# Minibinder mutations against a ferritin/DPS domain protein

The target was a ferritin/DPS domain-containing protein from Bacillota. Its site comprised helical residues within E13–M31, L70–N72 and Q93–E108, together with loop residues between Y73 and L89.

Target sequence: MSLTSKEKSLLQENLNAEYLCIRKYKQYASMASDSKLKQVFTDLANKEQTHADTIKSILSQNNVNTQVLLENYADPQQDFSNMQNNLGLTDAQLLNDALSTEKHISGEYNTSVLESACPKIRKQLQHIQQEEQQHAETLFNEMKSRGWYNLS

Starting minibinder, 92 residues: GKFDRVIELLRELASSIRDPDNRRLVERIIELVRSGNFDAVHLGLSVLVLEDVSPRDLKILLEIYEEMRKHVKTFTSTSFRHPRDIVEERIR

Co-folded model of the target and the binder:
């Protein structure tokens, strides 16, 4: 069964989201001042690379050229050294934005899961969505343990 | 220049924001637009929409985002939290 146009469009957006997350988390790993947070963001970037590779495989197996998508969207391999001194973002701001990002991408995967016609692809996307929820929990716990999450 | 409207909107935002730290962040974003560091611009705006700013300021942020999308690939993705989505959540 080949992918529908809707399925292809959703997977292309999922791949773009993964590329942007990889870039964001590599940037945050560089920008963070706390060494544990540098490692958290590094680990998240690596996990998002695995997700991107899964989406690329699905798209390539269905004759979608993923190199064109990379050229049209943010390049995750771009040099991030220019970020560190120009924005002055705090670790709390990085964590809050990262948590917001994980909430958003989890919602996008929920749509992709529900639109999938192929059981194998659906299970792959369900697994990725579960991992995005785990990413969100990791970020929430870092914020909570530091007193940077408003629980009221 | 093609970013004159963006800089105008950012200056309007800076004059509206009362929190000095958020105002300084806006001023840093202006400098990054001028230097062409659009990945840093996108990150700064992404953080700023989560700060405690007014609904009016969120509308200005949406307009800035839409102007950036006209010219910069970083802003064409629908996968980052779009300022419109954030405005809708905060009005709710």
């Amino acid at each position: 069964m080949s992918l529908t146009s809707k399925e292809k469009s959703l997977l292309q957006e999922n791949l773009n989201a993964e590329y942007l997350c990889i870039r964001k988390y590599k940037q945050y790993a560089s920008m963070a001042s706390d060494s544990k947070l540098k490692q958290v963001f590094t680990d998240l970037a690596n996990k998002e690379q695995t997700h991107a590779d899964t989406i690329k495989s699905i798209l390539s197996q269905n004759n979608v050229n993923t190199q064109v998508l990379l050229e049209n969207y943010a390049d995750p391999q771009q040099d991030f050294s220019n970020m560190q001194n120009n924005l002055g973002l705090t670790d709390a701001q990085l964590l809050n934005d990262a948590l917001s990002t994980e909430k958003h991408i989890s919602g996008e995967y929920n749509t992709s899961v529900l639109e999938s016609a192929c059981p194998k692809i659906r299970k792959q996307l369900q697994h990725i969505q579960q991992e995005e929820q785990q990413h969100a929990e990791t970020l929430f716990n870092e914020m909570k343990s530091r007193g940077w999450y408003n629980l009221s | 220049g093609k970013f004159d409207r963006v800089i105008e909107l950012l200056r309007e935002l800076a004059s509206s924001i009362r929190d000095p730290d958020n105002r300084r962040l806006v001023e840093r974003i202006i400098e990054l637009v001028r230097s062409g560091n659009f990945d840093a611009v996108h990150l700064g705006l992404s953080v700023l929409v989560l700060e405690d700013v007014s609904p009016r300021d969120l509308k200005i942020l949406l307009e800035i985002y839409e102007e950036m999308r006209k010219h910069v690939k970083t802003f064409t993705s629908t996968s980052f939290r779009h300022p419109r989505d954030i405005v809708e959540e905060r009005i709710r």

All structures and binding outcomes here were computed, and none was measured. Each round mutated the binder, starting from the best design so far, called the current lead.

1. In the D39I, L50N, E51L variant, the predicted interaction with the target was weakened. Binder D39 had formed a salt bridge with target R23, whereas isoleucine only lay against target R23, Y73 and D79. Binder N50 gave up most of leucine's packing on target D97 and S100, and L51 lost a hydrogen bond to target Q93. The pose also shifted, and no single mutation could be blamed.

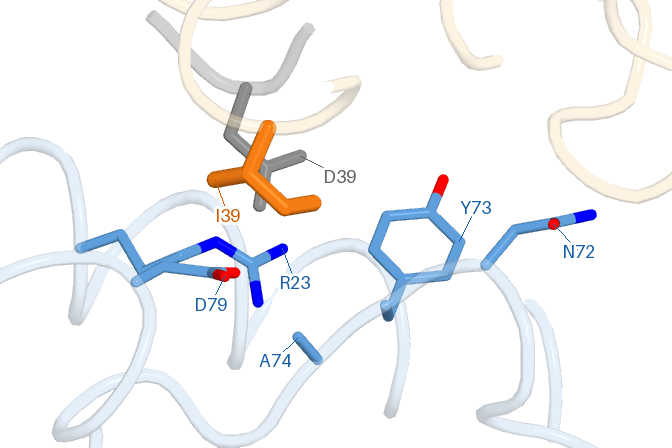
D39I near target R23, Y73 and D79, with the old binder laid onto the new pose (old side chain gray, new orange, target residues blue). These views use one predicted model apiece and draw its polar contacts as dashes; the text counts only contacts that most of the models share.

2. The set R28W, S46K, V47H was predicted to underperform the current lead by a wide margin. No reliable pose emerged. Previously, binder R28 had hydrogen-bonded to the backbone of target L87, S46 had grazed target D97, and V47 had rested on target L89, Q93 and D97. The larger replacements may not have fitted.

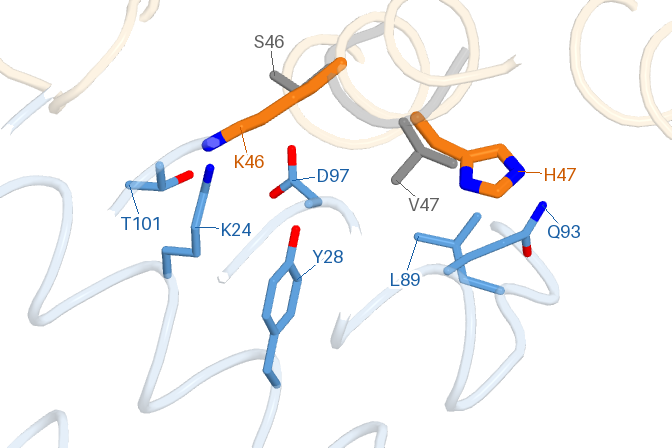
V47H and S46K laid onto the earlier design's pose, near target K24, L89, Q93 and D97.

3. With L32G, E51D and T74K, modelled binding was weaker than in the current lead. Glycine removed a helix 2 contact with target N86 and L87 and may have loosened that helix. Binder D51, shorter than glutamate, lost the hydrogen bond to target Q93, while position 74 made no lasting contact before or after.

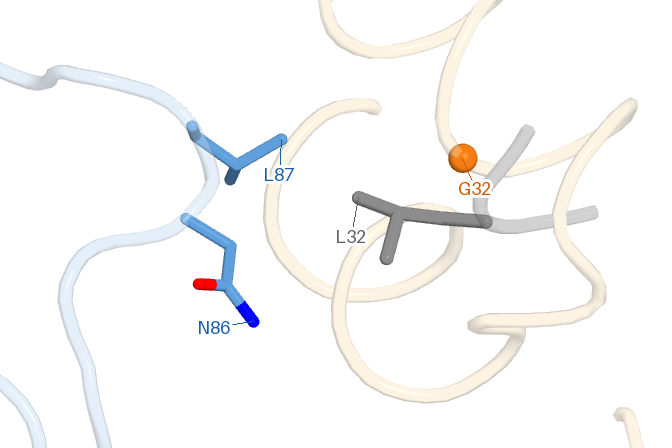
L32G beside target N86 and L87.

4. The R28E mutation left predicted affinity essentially unaltered. Glutamate only brushed target N86 and L87, giving up arginine's hydrogen bond to the L87 backbone, which suggested that this bond was dispensable. The starting design remained the current lead.

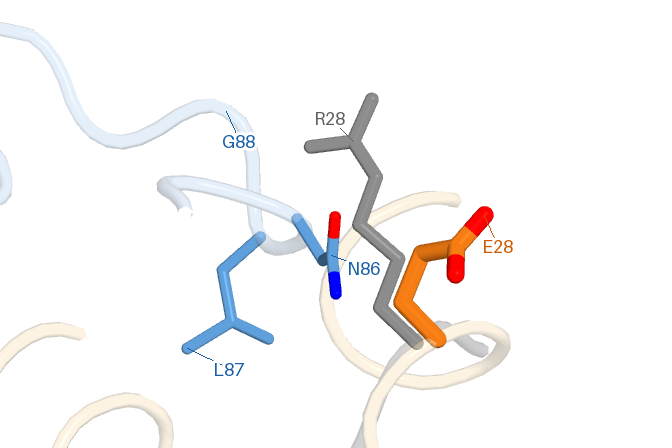
R28E beside target N86, L87 and G88.

5. For H42T, predicted binding improved greatly. Neither residue at this helix 3 position made steady contact with the target. Elsewhere, binder D39 gained packing on target F80, while binder F80 and R81 lost contacts. These changes did not explain the gain, though the smaller side chain may have let the binder settle differently. H42T was carried forward.

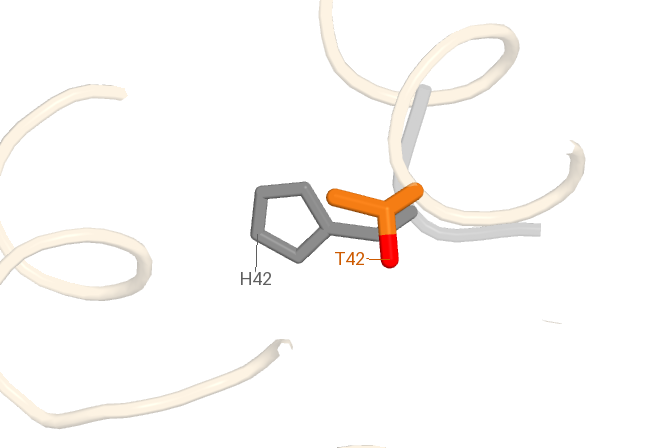
H42T, with no target residue close enough to be drawn.

6. In the L32F, T78A, R81Q variant, the computed interaction was strengthened. In binder helix 5, T78 had leaned on target A17, whereas A78 lay against target E13 and hydrogen-bonded to it through its own backbone. Binder F32 kept the contact with target L87, and Q81 lost a marginal one with target H104. Alanine may have seated the helix better, but it was not tested alone. All three mutations were carried forward.

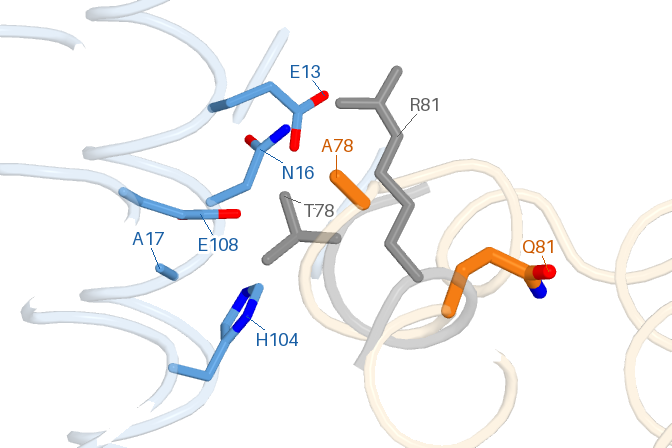
T78A and R81Q near target E13, A17, H104 and E108.

7. The set L50H, S77F, A78K fell far short of the current lead in predicted binding. Binder F77 lost serine's hydrogen bond to target E13, and K78 brought a positive charge close to target R23, a likely repulsion. Binder H50 still reached target N96 and S100, but the pose moved and the salt bridge from binder D39 to target R23 broke.

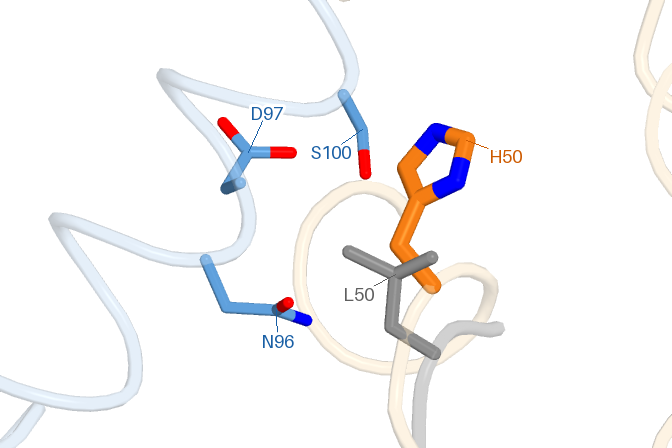
L50H beside target N96, D97 and S100.

8. With D39E, modelled binding was about as strong as in the current lead. Glutamate kept the salt bridge with target R23 and traded packing on target F80 for a hydrogen bond to Q27. Charge appeared to matter more than length here, and the lead kept aspartate.

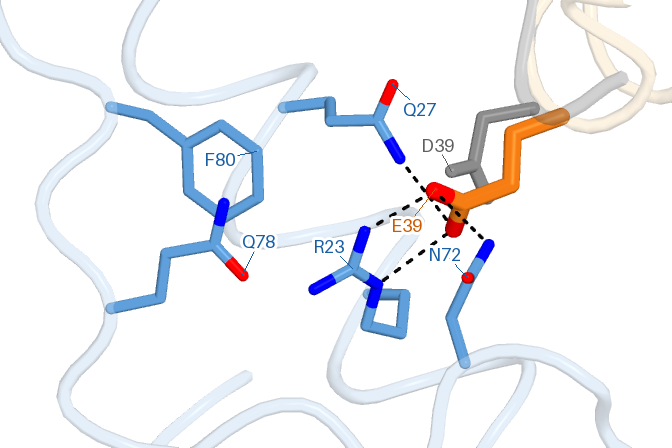
D39E near target R23, Q27 and F80.

9. Together, F32L, Q81R and P83I increased predicted affinity. The first two restored starting residues. Binder R81 now formed salt bridges with target E13 and E108, where glutamine had made no lasting contact, and L32 lay on target L87 as phenylalanine had. Binder position 83 stayed off the interface, though replacing proline may have steadied helix 5. The contributions could not be separated, and all three mutations were carried forward.

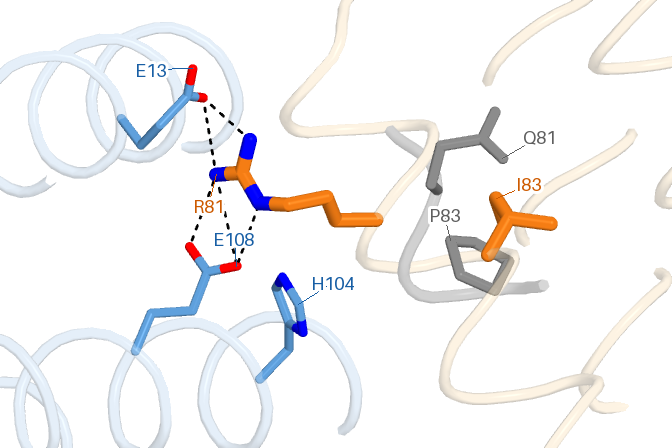
Q81R and P83I, shown with target E13, H104 and E108.

10. For L32K, predicted binding held. Lysine only skimmed target N86 and L87, so leucine's packing on L87 seemed to contribute little. The current lead was retained.

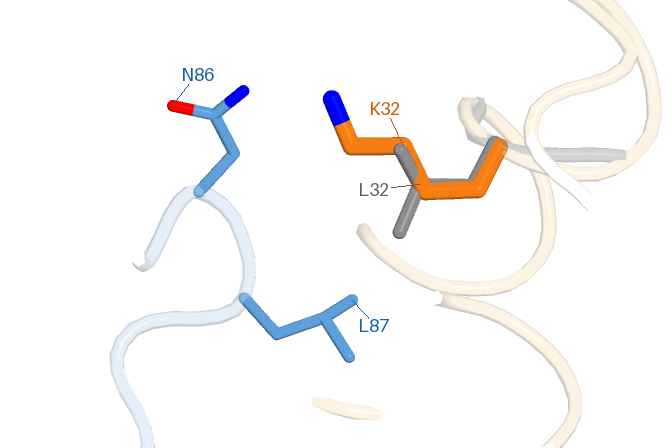
L32K beside target N86 and L87.

11. In the D57V, S77D, I86V variant, the computed interaction was preserved. Binder D77 lost serine's hydrogen bonds to target E13 and N16, which were apparently not essential. Binder position 57 remained away from the target, and position 86 still grazed target S100. None was carried forward.

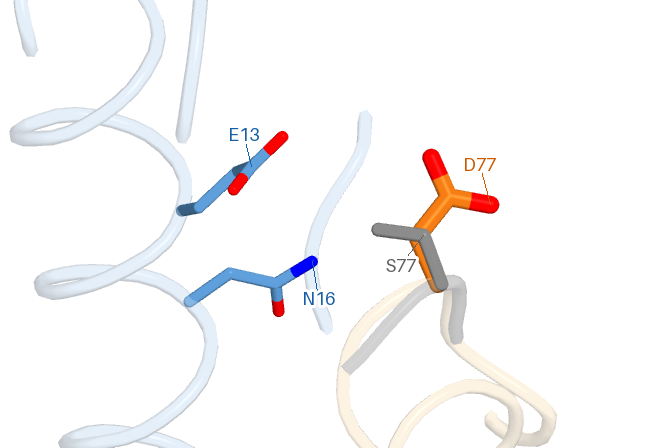
S77D beside target E13 and N16.

12. The set S15A, L32K, D39L was predicted to underperform the current lead. Binder L39 still touched target R23 but lost the salt bridge, along with contacts to target Q78 and F80. Binder K32 hydrogen-bonded to target N86, and position 15 lay off the interface. Since L32K alone had been neutral, losing the acid was the likeliest cause.

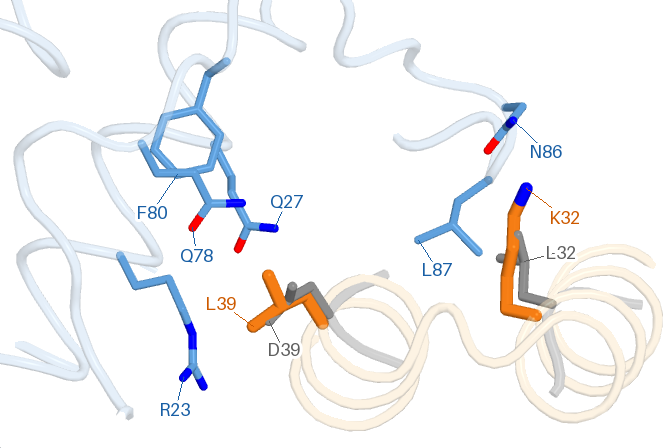
D39L and L32K near target R23, Q78, F80, N86 and L87.

13. With S15A, L32A and I64T, modelled binding roughly matched the current lead, which was kept. Binder A32 hardly reached target L87, and positions 15 and 64 made no steady contact. The tolerance of S15A here further implicated D39L in round 12.

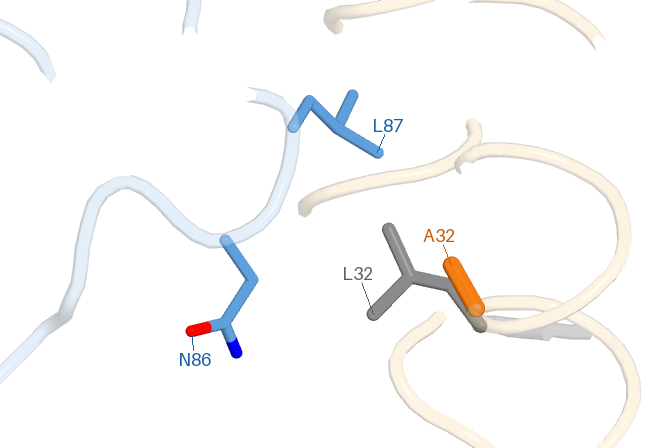
L32A beside target N86 and L87.

14. The mutations D39N, L50V and A78L sharply decreased predicted affinity. Uncharged binder N39 lost the salt bridge with target R23, and the shorter V50 scarcely reached target N96, D97 and S100. At binder position 78, leucine kept target A17 but exchanged N16 and L20 for H104 and E108, while its helix 5 neighbours lost contacts. Any of the three could have contributed.

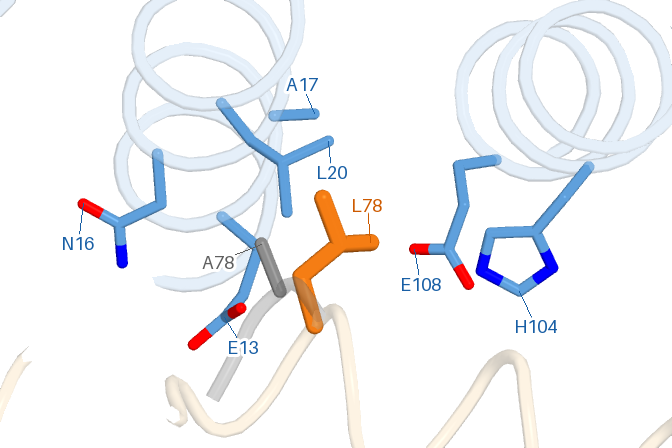
A78L near target N16, A17, L20, H104 and E108.

15. For A40L, predicted binding stayed level. Alanine in binder helix 3 had touched target L87, and leucine also reached target M31, M83 and N86. Binder D39 lost its hydrogen bond to target Q78, perhaps offsetting the extra packing. The lead kept alanine.

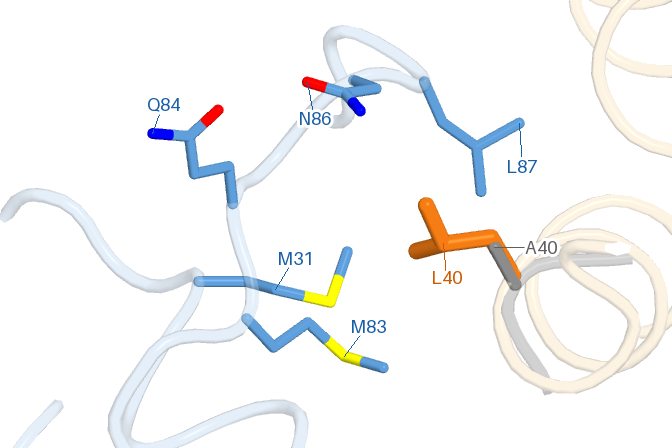
A40L near target M31, M83, N86 and L87.

16. In the H82K variant, the predicted interaction was maintained. Lysine in binder helix 5 kept histidine's packing on target S100, T101 and H104 but lost its hydrogen bonding to S100. It gained a salt bridge with target D97 while approaching the like charge of target K24, effects that may have cancelled. It was not carried forward.

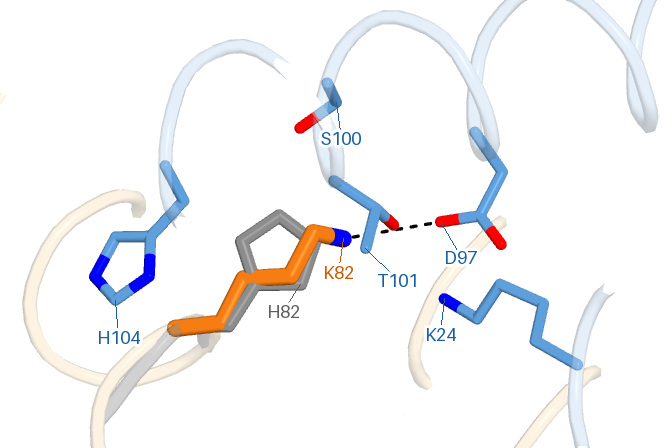
H82K near target K24, D97, S100, T101 and H104.

The best design overall came from round 9. It differed from the start by H42T, T78A and P83I and was predicted to bind far better.

Final sequence: GKFDRVIELLRELASSIRDPDNRRLVERIIELVRSGNFDAVTLGLSVLVLEDVSPRDLKILLEIYEEMRKHVKTFTSASFRHIRDIVEERIR

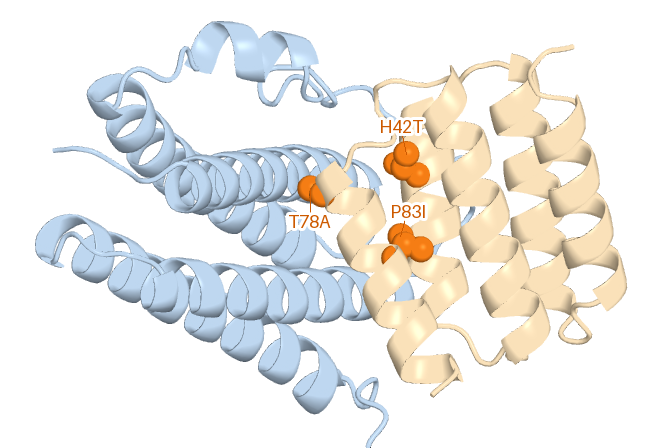
The final complex, with the target pale blue, the binder pale orange and side chains that differ from the start as orange spheres.

## What the predictions favored

Binder helices 3 and 5 carried most of the modelled interface. In helix 3, the predictions favored an acid at position 39, either aspartate or glutamate, facing target R23. The best design also kept aliphatic side chains there: L43 against target K24, Q27, Y28 and M31, V47 against target L89, Q93 and D97, and L50 against target N96, D97 and S100. Binder S46 hydrogen-bonded to target K24 and D97, and binder E51 to target Q93.

In helix 5, the favored combination had a small residue at 78, arginine at 81 facing target E13 and E108, and histidine or lysine at 82. Outside the direct contacts, threonine was strongly preferred to histidine at 42, and isoleucine at 83 accompanied a gain. Helix 2 covered target L87 but tolerated changes at binder positions 28 and 32.

The predictions disfavored variants that removed the charge at binder position 39, replaced L50 or E51, put a long side chain at 78, or enlarged 28, 46 and 47 together. Each of these came from combined mutations, so the individual costs remained inferences.